Substitutions in a nanobody against a mycobacterial anti-sigma factor antagonist

The target was an anti-sigma factor antagonist from Mycobacteriales: MTADESGLGPQHFDVIVEWRDQDVVLSVSGELDLVTAPDLSESVALVLEKSPSAVVIDLSDVGFLASAGMSLLASTHQQLGGTAGFAVVADGPATGRPLTLVGLDEVFGIYATVDEALVAIHAGRS

The starting nanobody, numbered sequentially along its chain: QVQLVESGGSLVQPGGSLRLSCAASGRNFIVLEVGWFRQAPGKEREFVAAIESANDATNYADSAKGRFTLSRDNTKNTVYLQMNSLKPDDTAVYYCAARVIDIEDKPLTPDYYWGQGTQVTVSS

Predicted structure:
């Protein structure tokens, strides 16, 4: 899929980065797929340069999560390798259910809210 | 390491049907998507169809729509391509490809793992 074919494609995709002390939250909106996953990957690379203590990827505003997006989430978790906490915020049929059905909830933590994700990360790292 | 094994390729008459299978085997892996590609003699490999594991969403190339159907057996990590109304132009080696998270490999890649292919021949 290209932006020209829909006029609504990657131009509606966005990543907003918020730092909370040493933790970072990347809030993603739009569709996370093969076309848009590279944009999220770039944002992740930039925040990792600052050595965060926790990385949370918030998919609450994502309307569609394709396999390419799921692959990027898993690779981000592996890239961190325990040097920072990692969690995904996803709740509902567009994001949370697909992640659970493929079994990614056994790879990284999946939570309904950013606050729950950060609590879980900090509890596991204490 | 994940291995993909295709089966079901055969010689068939025009108008006939075949069911191809793609089985994923290995340890510590998650299959996100399975696709079928084909390569006819002298042509580039082309997309045929794919199915997402999470929601069974399917996508078909124009050449396959209405004639080919993907399905998945979750209990066996197997995807089937039912091919009906076969034409001589469908003659090709059919490859299974899967987007996989292999928990033992690092780093993870967005590319497909590929099977070895199964020959489909449609001729009188």
């Amino acid at each position: 899929m290209t932006a020209d074919e829909s006029g609504l494609g990657p131009q509606h995709f966005d990543v907003i980065v918020e730092w909370r002390d040493q933790d970072v939250v990347l809030s993603v909106s739009g569709e996370l797929d093969l076309v848009t996953a590279p944009d999220l990957s770039e944002s992740v690379a930039l925040v990792l340069e600052k050595s965060p203590s926790a990385v949370v990827i918030d998919l609450s505003d994502v309307g569609f999560l394709a396999s390419a997006g799921m692959s990027l989430l898993a690779s981000t978790h592996q890239q961190l390798g325990g040097t920072a906490g990692f969690a995904v915020v996803a709740d509902g049929p567009a994001t949370g259910r697909p992640l659970t059905l493929v079994g990614l909830d056994e790879v990284f933590g999946i939570y309904a809210t950013v606050d729950e994700a950060l609590v879980a990360i900090h509890a596991g790292r204490s | 390491q994940v291995q993909l094994v295709e089966s079901g390729g055969s010689l068939v008459q025009p108008g006939g049907s075949l069911r191809l299978s793609c089985a994923a085997s290995g340890r510590n892996f998650i299959v996100l998507e399975v696709g079928w590609f084909r390569q006819a003699p002298g042509k580039e490999r082309e997309f045929v169809a794919a199915i997402e594991s999470a929601n069974d969403a399917t996508n078909y190339a124009d050449s396959a729509k209405g004639r080919f159907t993907l399905s998945r057996d979750n209990t066996k990590n197997t995807v089937y391509l039912q091919m009906n109304s076969l034409k001589p132009d469908d003659t090709a080696v059919y490859y299974c490809a899967a987007r996989v998270i292999d928990i033992e490999d690092k780093p993870l890649t967005p590319d497909y793992y590929w099977g070895q292919g199964t020959q489909v021949t449609v001729s009188s």

All structures and changes in binding here came from a model's assessment of each variant's predicted interface, and none was measured.

Mutant 1. L32I, in CDR1 of the starting design, was predicted to be very harmful. L32 had nestled against the target's S67, M70, S71 and V102, but with isoleucine the model could not place the nanobody reliably. Isoleucine is as large and hydrophobic as leucine but branches closer to the backbone, so this spot probably selects for shape. The starting design remained the current lead.

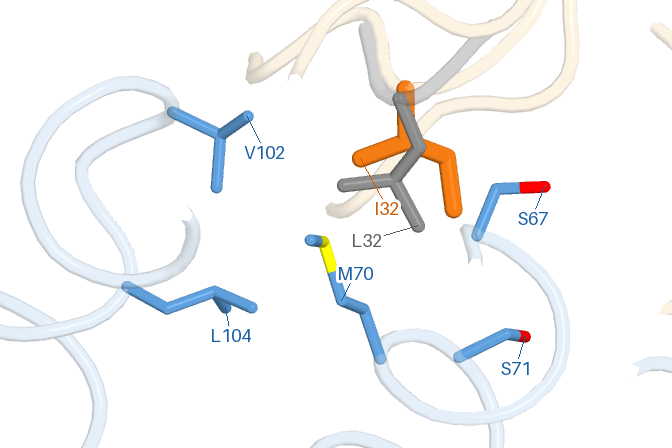
L32I beside target S67, M70, S71, V102 and L104, with the old side chain in gray, the new one in orange and the target's residues in blue. In every panel, a dashed line is a polar contact in that particular model; only those that persist from model to model count as bonds in the text.

Mutant 2. For A54F, in CDR2, the predicted effect was strongly negative. The methyl group of A54 had rested on P98, in a target helix. Phenylalanine left no dependable model of the complex, perhaps because its ring needed more room than the site offered, and it was dropped.

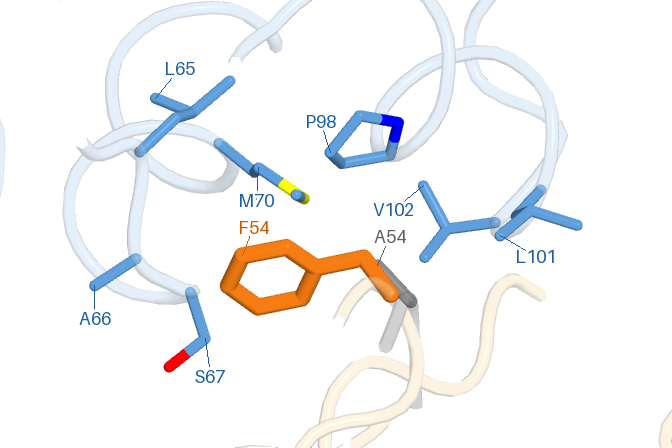
A54F with nearby target residues, including M70, P98, L101 and V102.

Mutant 3. L108V, in CDR3, was predicted to be helpful. Like the leucine, valine lay against the target's S75 and Q78, but its backbone now also formed a hydrogen bond to Q78. The shorter side chain may have let the main chain approach this helix more closely. This mutant became the current lead.

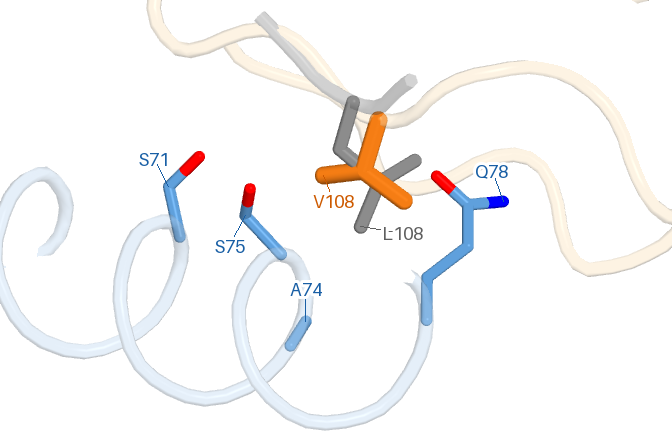
L108V alongside target S71, A74, S75 and Q78.

Mutant 4. A54M had a large negative predicted effect. Where alanine had met the target's P98, methionine left the binding arrangement uncertain. Methionine can bend in ways a ring cannot, so its similarity in outcome to phenylalanine suggested that bulk itself was the problem. The current lead kept A54.

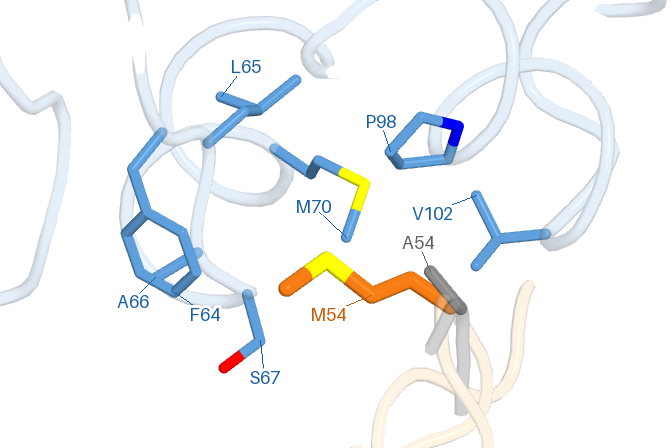
A54M among target residues including F64, M70, P98 and V102.

Mutant 5. E33L, in CDR1, was predicted to do serious harm. E33 had been hydrogen bonded to the target's S67, and the leucine mutant could not be positioned with confidence. A hydrocarbon side chain cannot accept a bond from a serine hydroxyl, which plausibly accounted for the setback. Glutamate stayed.

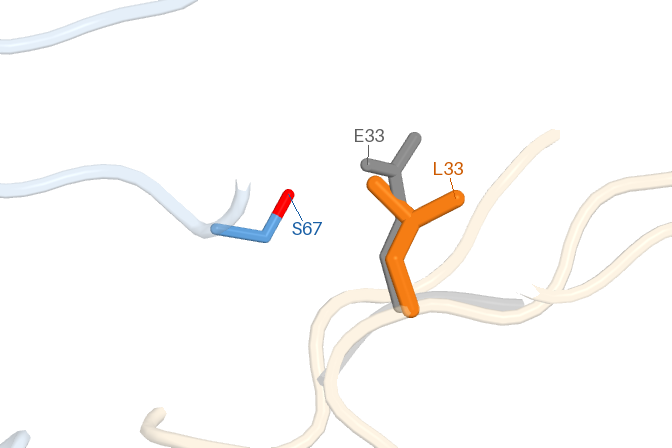
E33L next to target S67.

Mutant 6. The predicted effect of E33D was sharply negative. Aspartate preserved the carboxylate with which E33 had bonded to the target's S67, yet no trustworthy complex emerged. It is one methylene shorter, so the position appeared to need reach as well as charge. The current lead was unchanged.

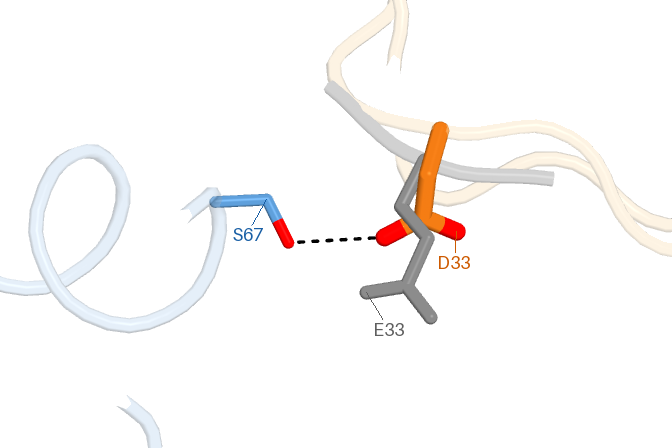
E33D and the target's S67.

Mutant 7. With P107T, in CDR3, the predicted effect was positive. Proline and threonine both only grazed the target's Q78, and the differences lay elsewhere. The nanobody's E33 settled against target S67, its V108 against target V107 and its P110 against target A74, while its I101 left target L104. Removing proline's backbone constraint may have allowed the loop to seat itself differently. The current lead now carried P107T/L108V.

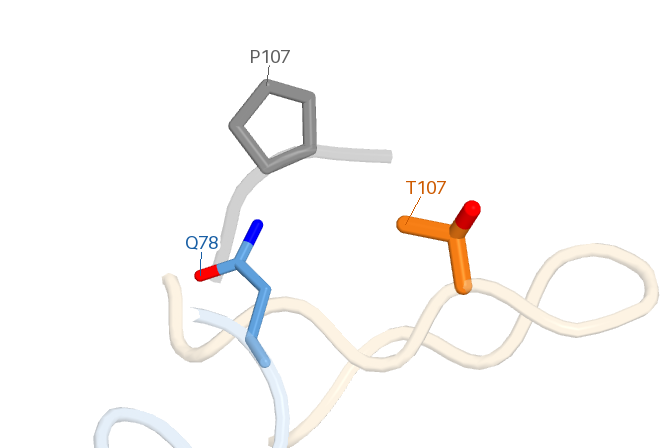
P107T near target Q78, with the old binder laid onto the new pose.

Mutant 8. The model predicted A54G to be helpful. Alanine had leaned on the target's P98, whereas glycine only brushed P98, L101 and V102. Nearby, however, the nanobody's N55 and A57 came to rest on target F64, and N55 formed a hydrogen bond to the backbone of target L65. The nanobody's P110 lost its contact with target A74.

Taken with the phenylalanine and methionine results, this suggested that CDR2 fitted best with minimal bulk at position 54, perhaps aided by glycine's flexibility. The current lead became A54G/P107T/L108V.

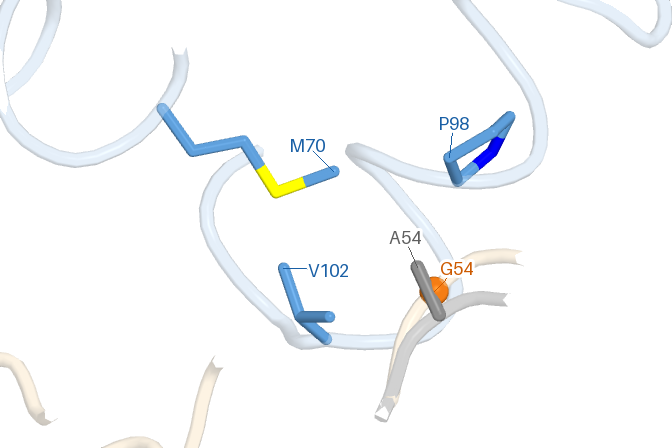
A54G facing target M70, P98 and V102.

Mutant 9. N55I, in CDR2, was predicted to be highly harmful. Isoleucine kept the contact with the target's F64 and reached P98, but it could not reproduce asparagine's hydrogen bond to the backbone of L65. The nanobody's E33 also lay less closely against target S67. Extra hydrophobic contact seemed a poor trade for that bond, and N55 was retained.

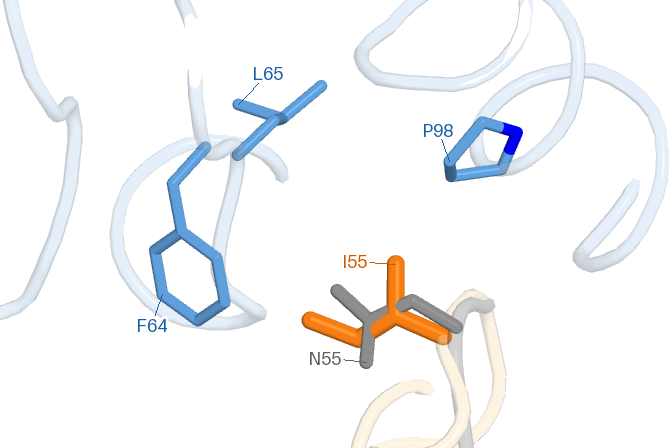
N55I with target F64, L65 and P98.

Mutant 10. Reversing a charge in CDR2 with E52K gave a strongly negative predicted effect. E52 had sat against the target's A66 and S67 and bonded to the backbone of S67, at the start of a helix. With lysine, the model found no convincing placement. Backbone NH groups at a helix start suit an acceptor such as glutamate, and lysine's positively charged donor was probably a mismatch. The current lead stood.

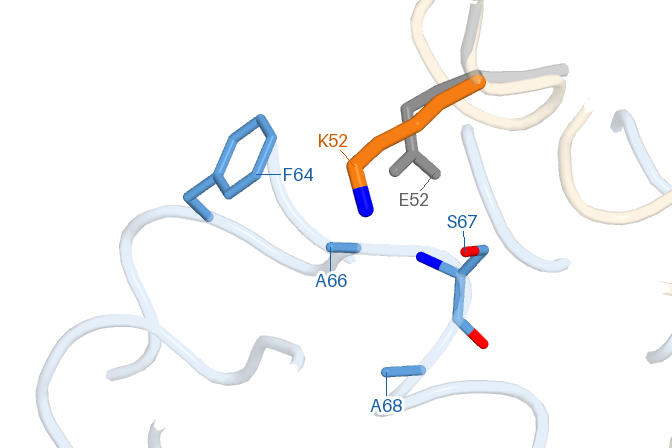
E52K near target F64, A66, S67 and A68, with the variant laid onto the earlier design's pose.

Mutant 11. S53I, also in CDR2, was predicted to be very harmful. Serine had hardly reached the target's V102, and isoleucine made firm contact with it, but the nanobody shifted on the target. Its E33, R99 and V108 lost their close fit with target S67, A68 and V107, respectively. The larger side chain may have levered the rest of the interface out of place, and it was not kept.

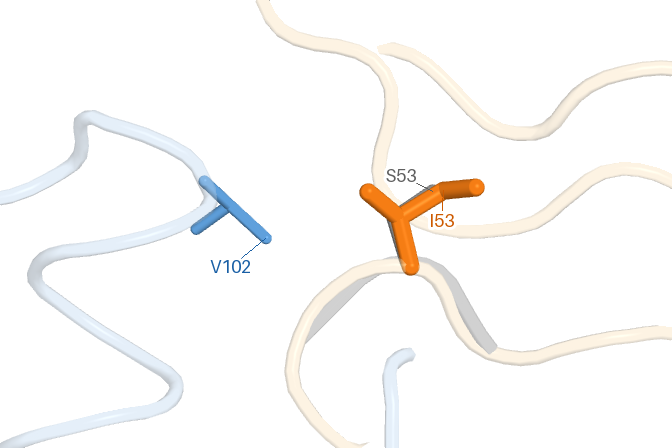
S53I beside target V102.

Mutant 12. For I101V, in CDR3, the predicted effect was negative. Valine still met the target's A74, as isoleucine had, but the nanobody's P110 lost contact with target S71. With one carbon fewer, valine may have supported the loop less well against this helix. The current lead kept I101.

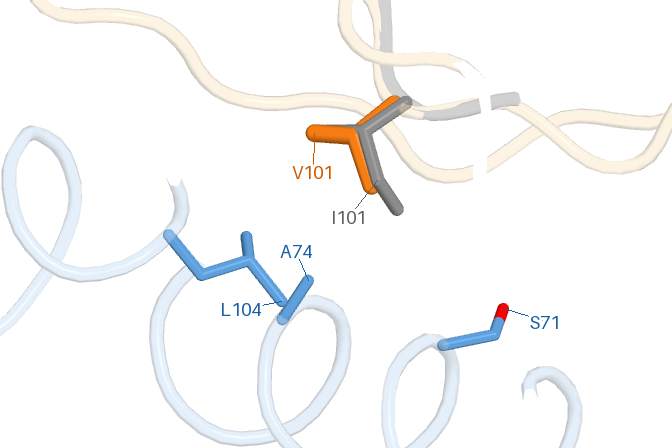
I101V with target S71, A74 and L104.

Mutant 13. I101F was predicted to be harmful by a wide margin. The ring held on to the target's A74 and extended to V107. Meanwhile, the nanobody's V108 lost that same target valine, its P110 left S71, and its E33 fitted less snugly against S67. Phenylalanine may have crowded its neighbors. With valine also disfavored, isoleucine looked the best size of the three, and it stayed.

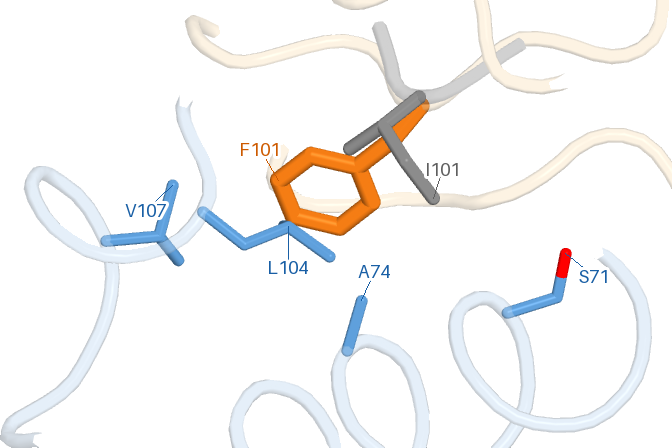
I101F amid target S71, A74, L104 and V107.

Mutant 14. I30M, in CDR1, had a negative predicted effect. Isoleucine had covered the target's V102, G103 and L104. Methionine kept G103 and L104 but exchanged V102 for V107. Its long, flexible chain may have matched this hydrophobic patch less well than a compact, branched one, and the current lead was unchanged.

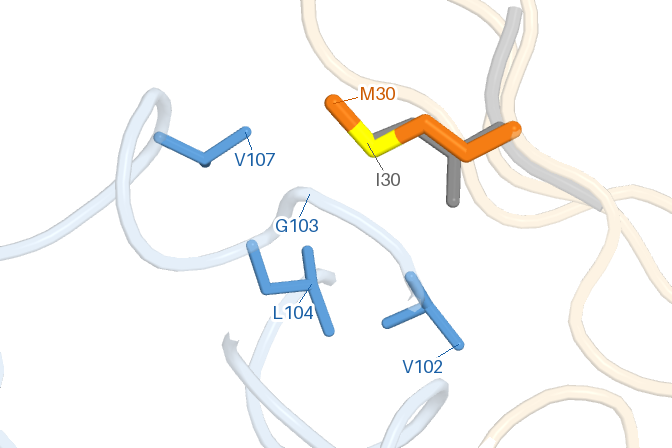
I30M over target V102, G103, L104 and V107.

Mutant 15. I30L was predicted to be harmless, with essentially no change. Leucine stayed against the target's G103 and L104 and, like methionine, gave up V102. Losing V102 was therefore unlikely to explain the methionine result alone, and either branched isomer seemed to suit the patch. With no gain to carry forward, the current lead kept I30.

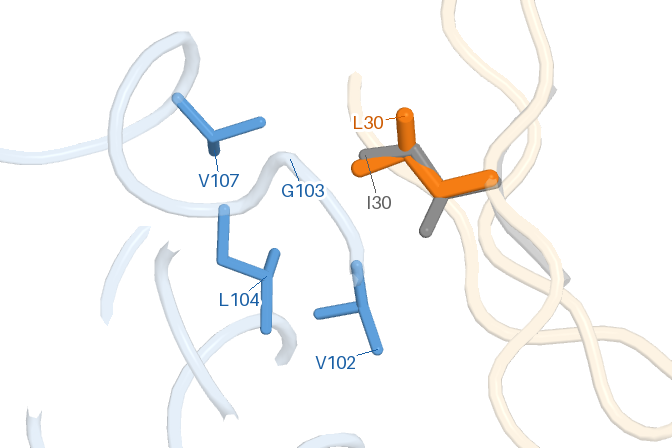
I30L against target V102, G103, L104 and V107.

Mutant 16. The predicted effect of I103L, in CDR3, was large and negative. Both side chains made only glancing contact with the target's V107, so their own contacts did not explain it. The nanobody's I101 regained target L104, but its E33, R99 and V108 eased away from target S67, A68 and V107, respectively. Isoleucine may have helped to shape the loop, and it was retained.

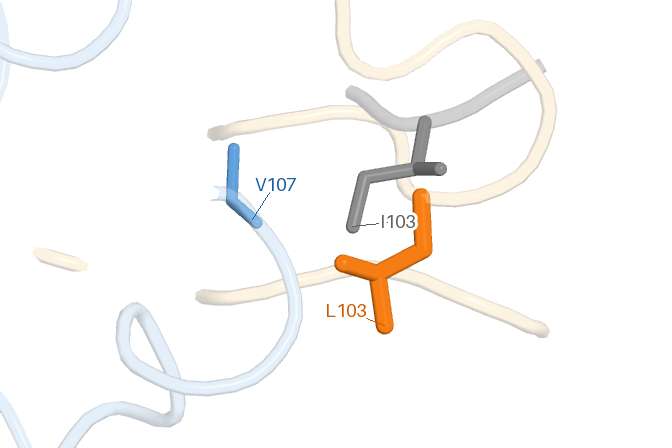
The nanobody's I103L near target V107.

Mutant 17. V108E was predicted to be severely harmful. By this stage V108 lay against the target's H77 and V107, with its backbone bonded to Q78. Glutamate lost all of this apart from a faint touch on Q78. The nanobody's E52 gained a hydrogen bond to target S67, but its E33 and R99 fitted less closely against S67 and A68. A long, charged side chain probably suited this partly hydrophobic spot poorly, and valine stayed.

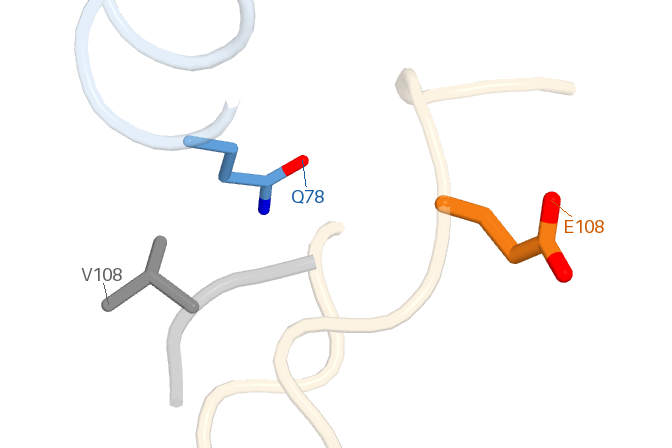
V108E by target Q78, with the old binder laid onto the new pose.

Mutant 18. For E33A, the predicted effect was heavily negative. Glutamate had both bonded to and lain against the target's S67, which alanine scarcely reached. The nanobody's E52 again gained a bond to S67, without making up the loss. Its L32, V108 and P110 also lost contact with target S67, V107 and S75, respectively. Together with the leucine and aspartate results, this pointed to a need for both glutamate's length and its carboxylate. The current lead kept E33.

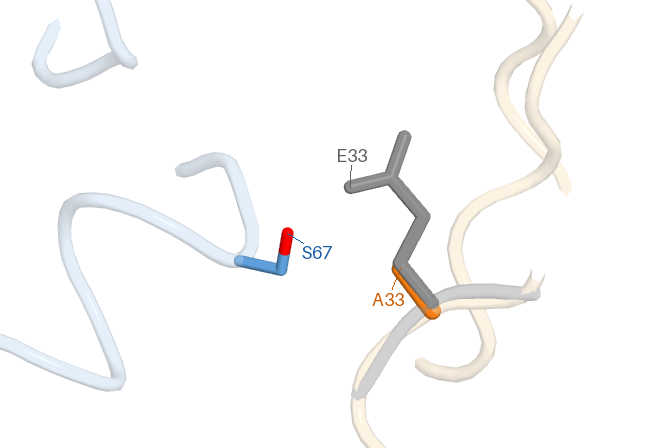
E33A opposite target S67.

The best design overall was A54G/P107T/L108V, which had a confidently modelled interface and was predicted to bind far better than the starting nanobody.

Its sequence was: QVQLVESGGSLVQPGGSLRLSCAASGRNFIVLEVGWFRQAPGKEREFVAAIESGNDATNYADSAKGRFTLSRDNTKNTVYLQMNSLKPDDTAVYYCAARVIDIEDKTVTPDYYWGQGTQVTVSS

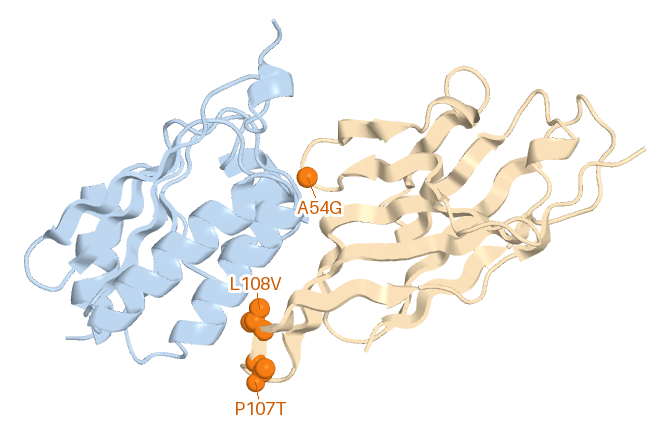
The whole final complex, with the target in pale blue, the nanobody in pale orange and the side chains that differ from the start as orange spheres.

For this target, the predictions favored a polar anchor around S67, with closely fitted contacts on either side. The nanobody's E33 and R99 bonded to that serine, and E52 bonded to its backbone. Glutamate was preferred to every replacement tried at 33, and to lysine at 52. R99 was never varied, so its role rested on its modelled contacts alone.

Among the hydrophobic positions, the predictions favored specific shapes: leucine at 32 against target M70 and V102, isoleucine or leucine at 30 over target G103 and L104, and isoleucine at 101 against target A74. At 108 they favored a compact valine, lying against target H77 and V107 with its backbone bonded to Q78. In CDR2 they favored a small serine at 53, glycine at 54 and a hydrogen-bonding asparagine at 55, which met target F64 and the backbone of L65. Residues with little direct contact mattered too, with isoleucine preferred to leucine at 103 and threonine to proline at 107.

The predictions argued against adding bulk at 53, 54 or 101, placing glutamate at 108, and giving up the hydrogen bonds to target S67 and L65. They also cautioned against assuming that a conservative substitution is safe, since L32I, E33D and I103L were each predicted to be very harmful.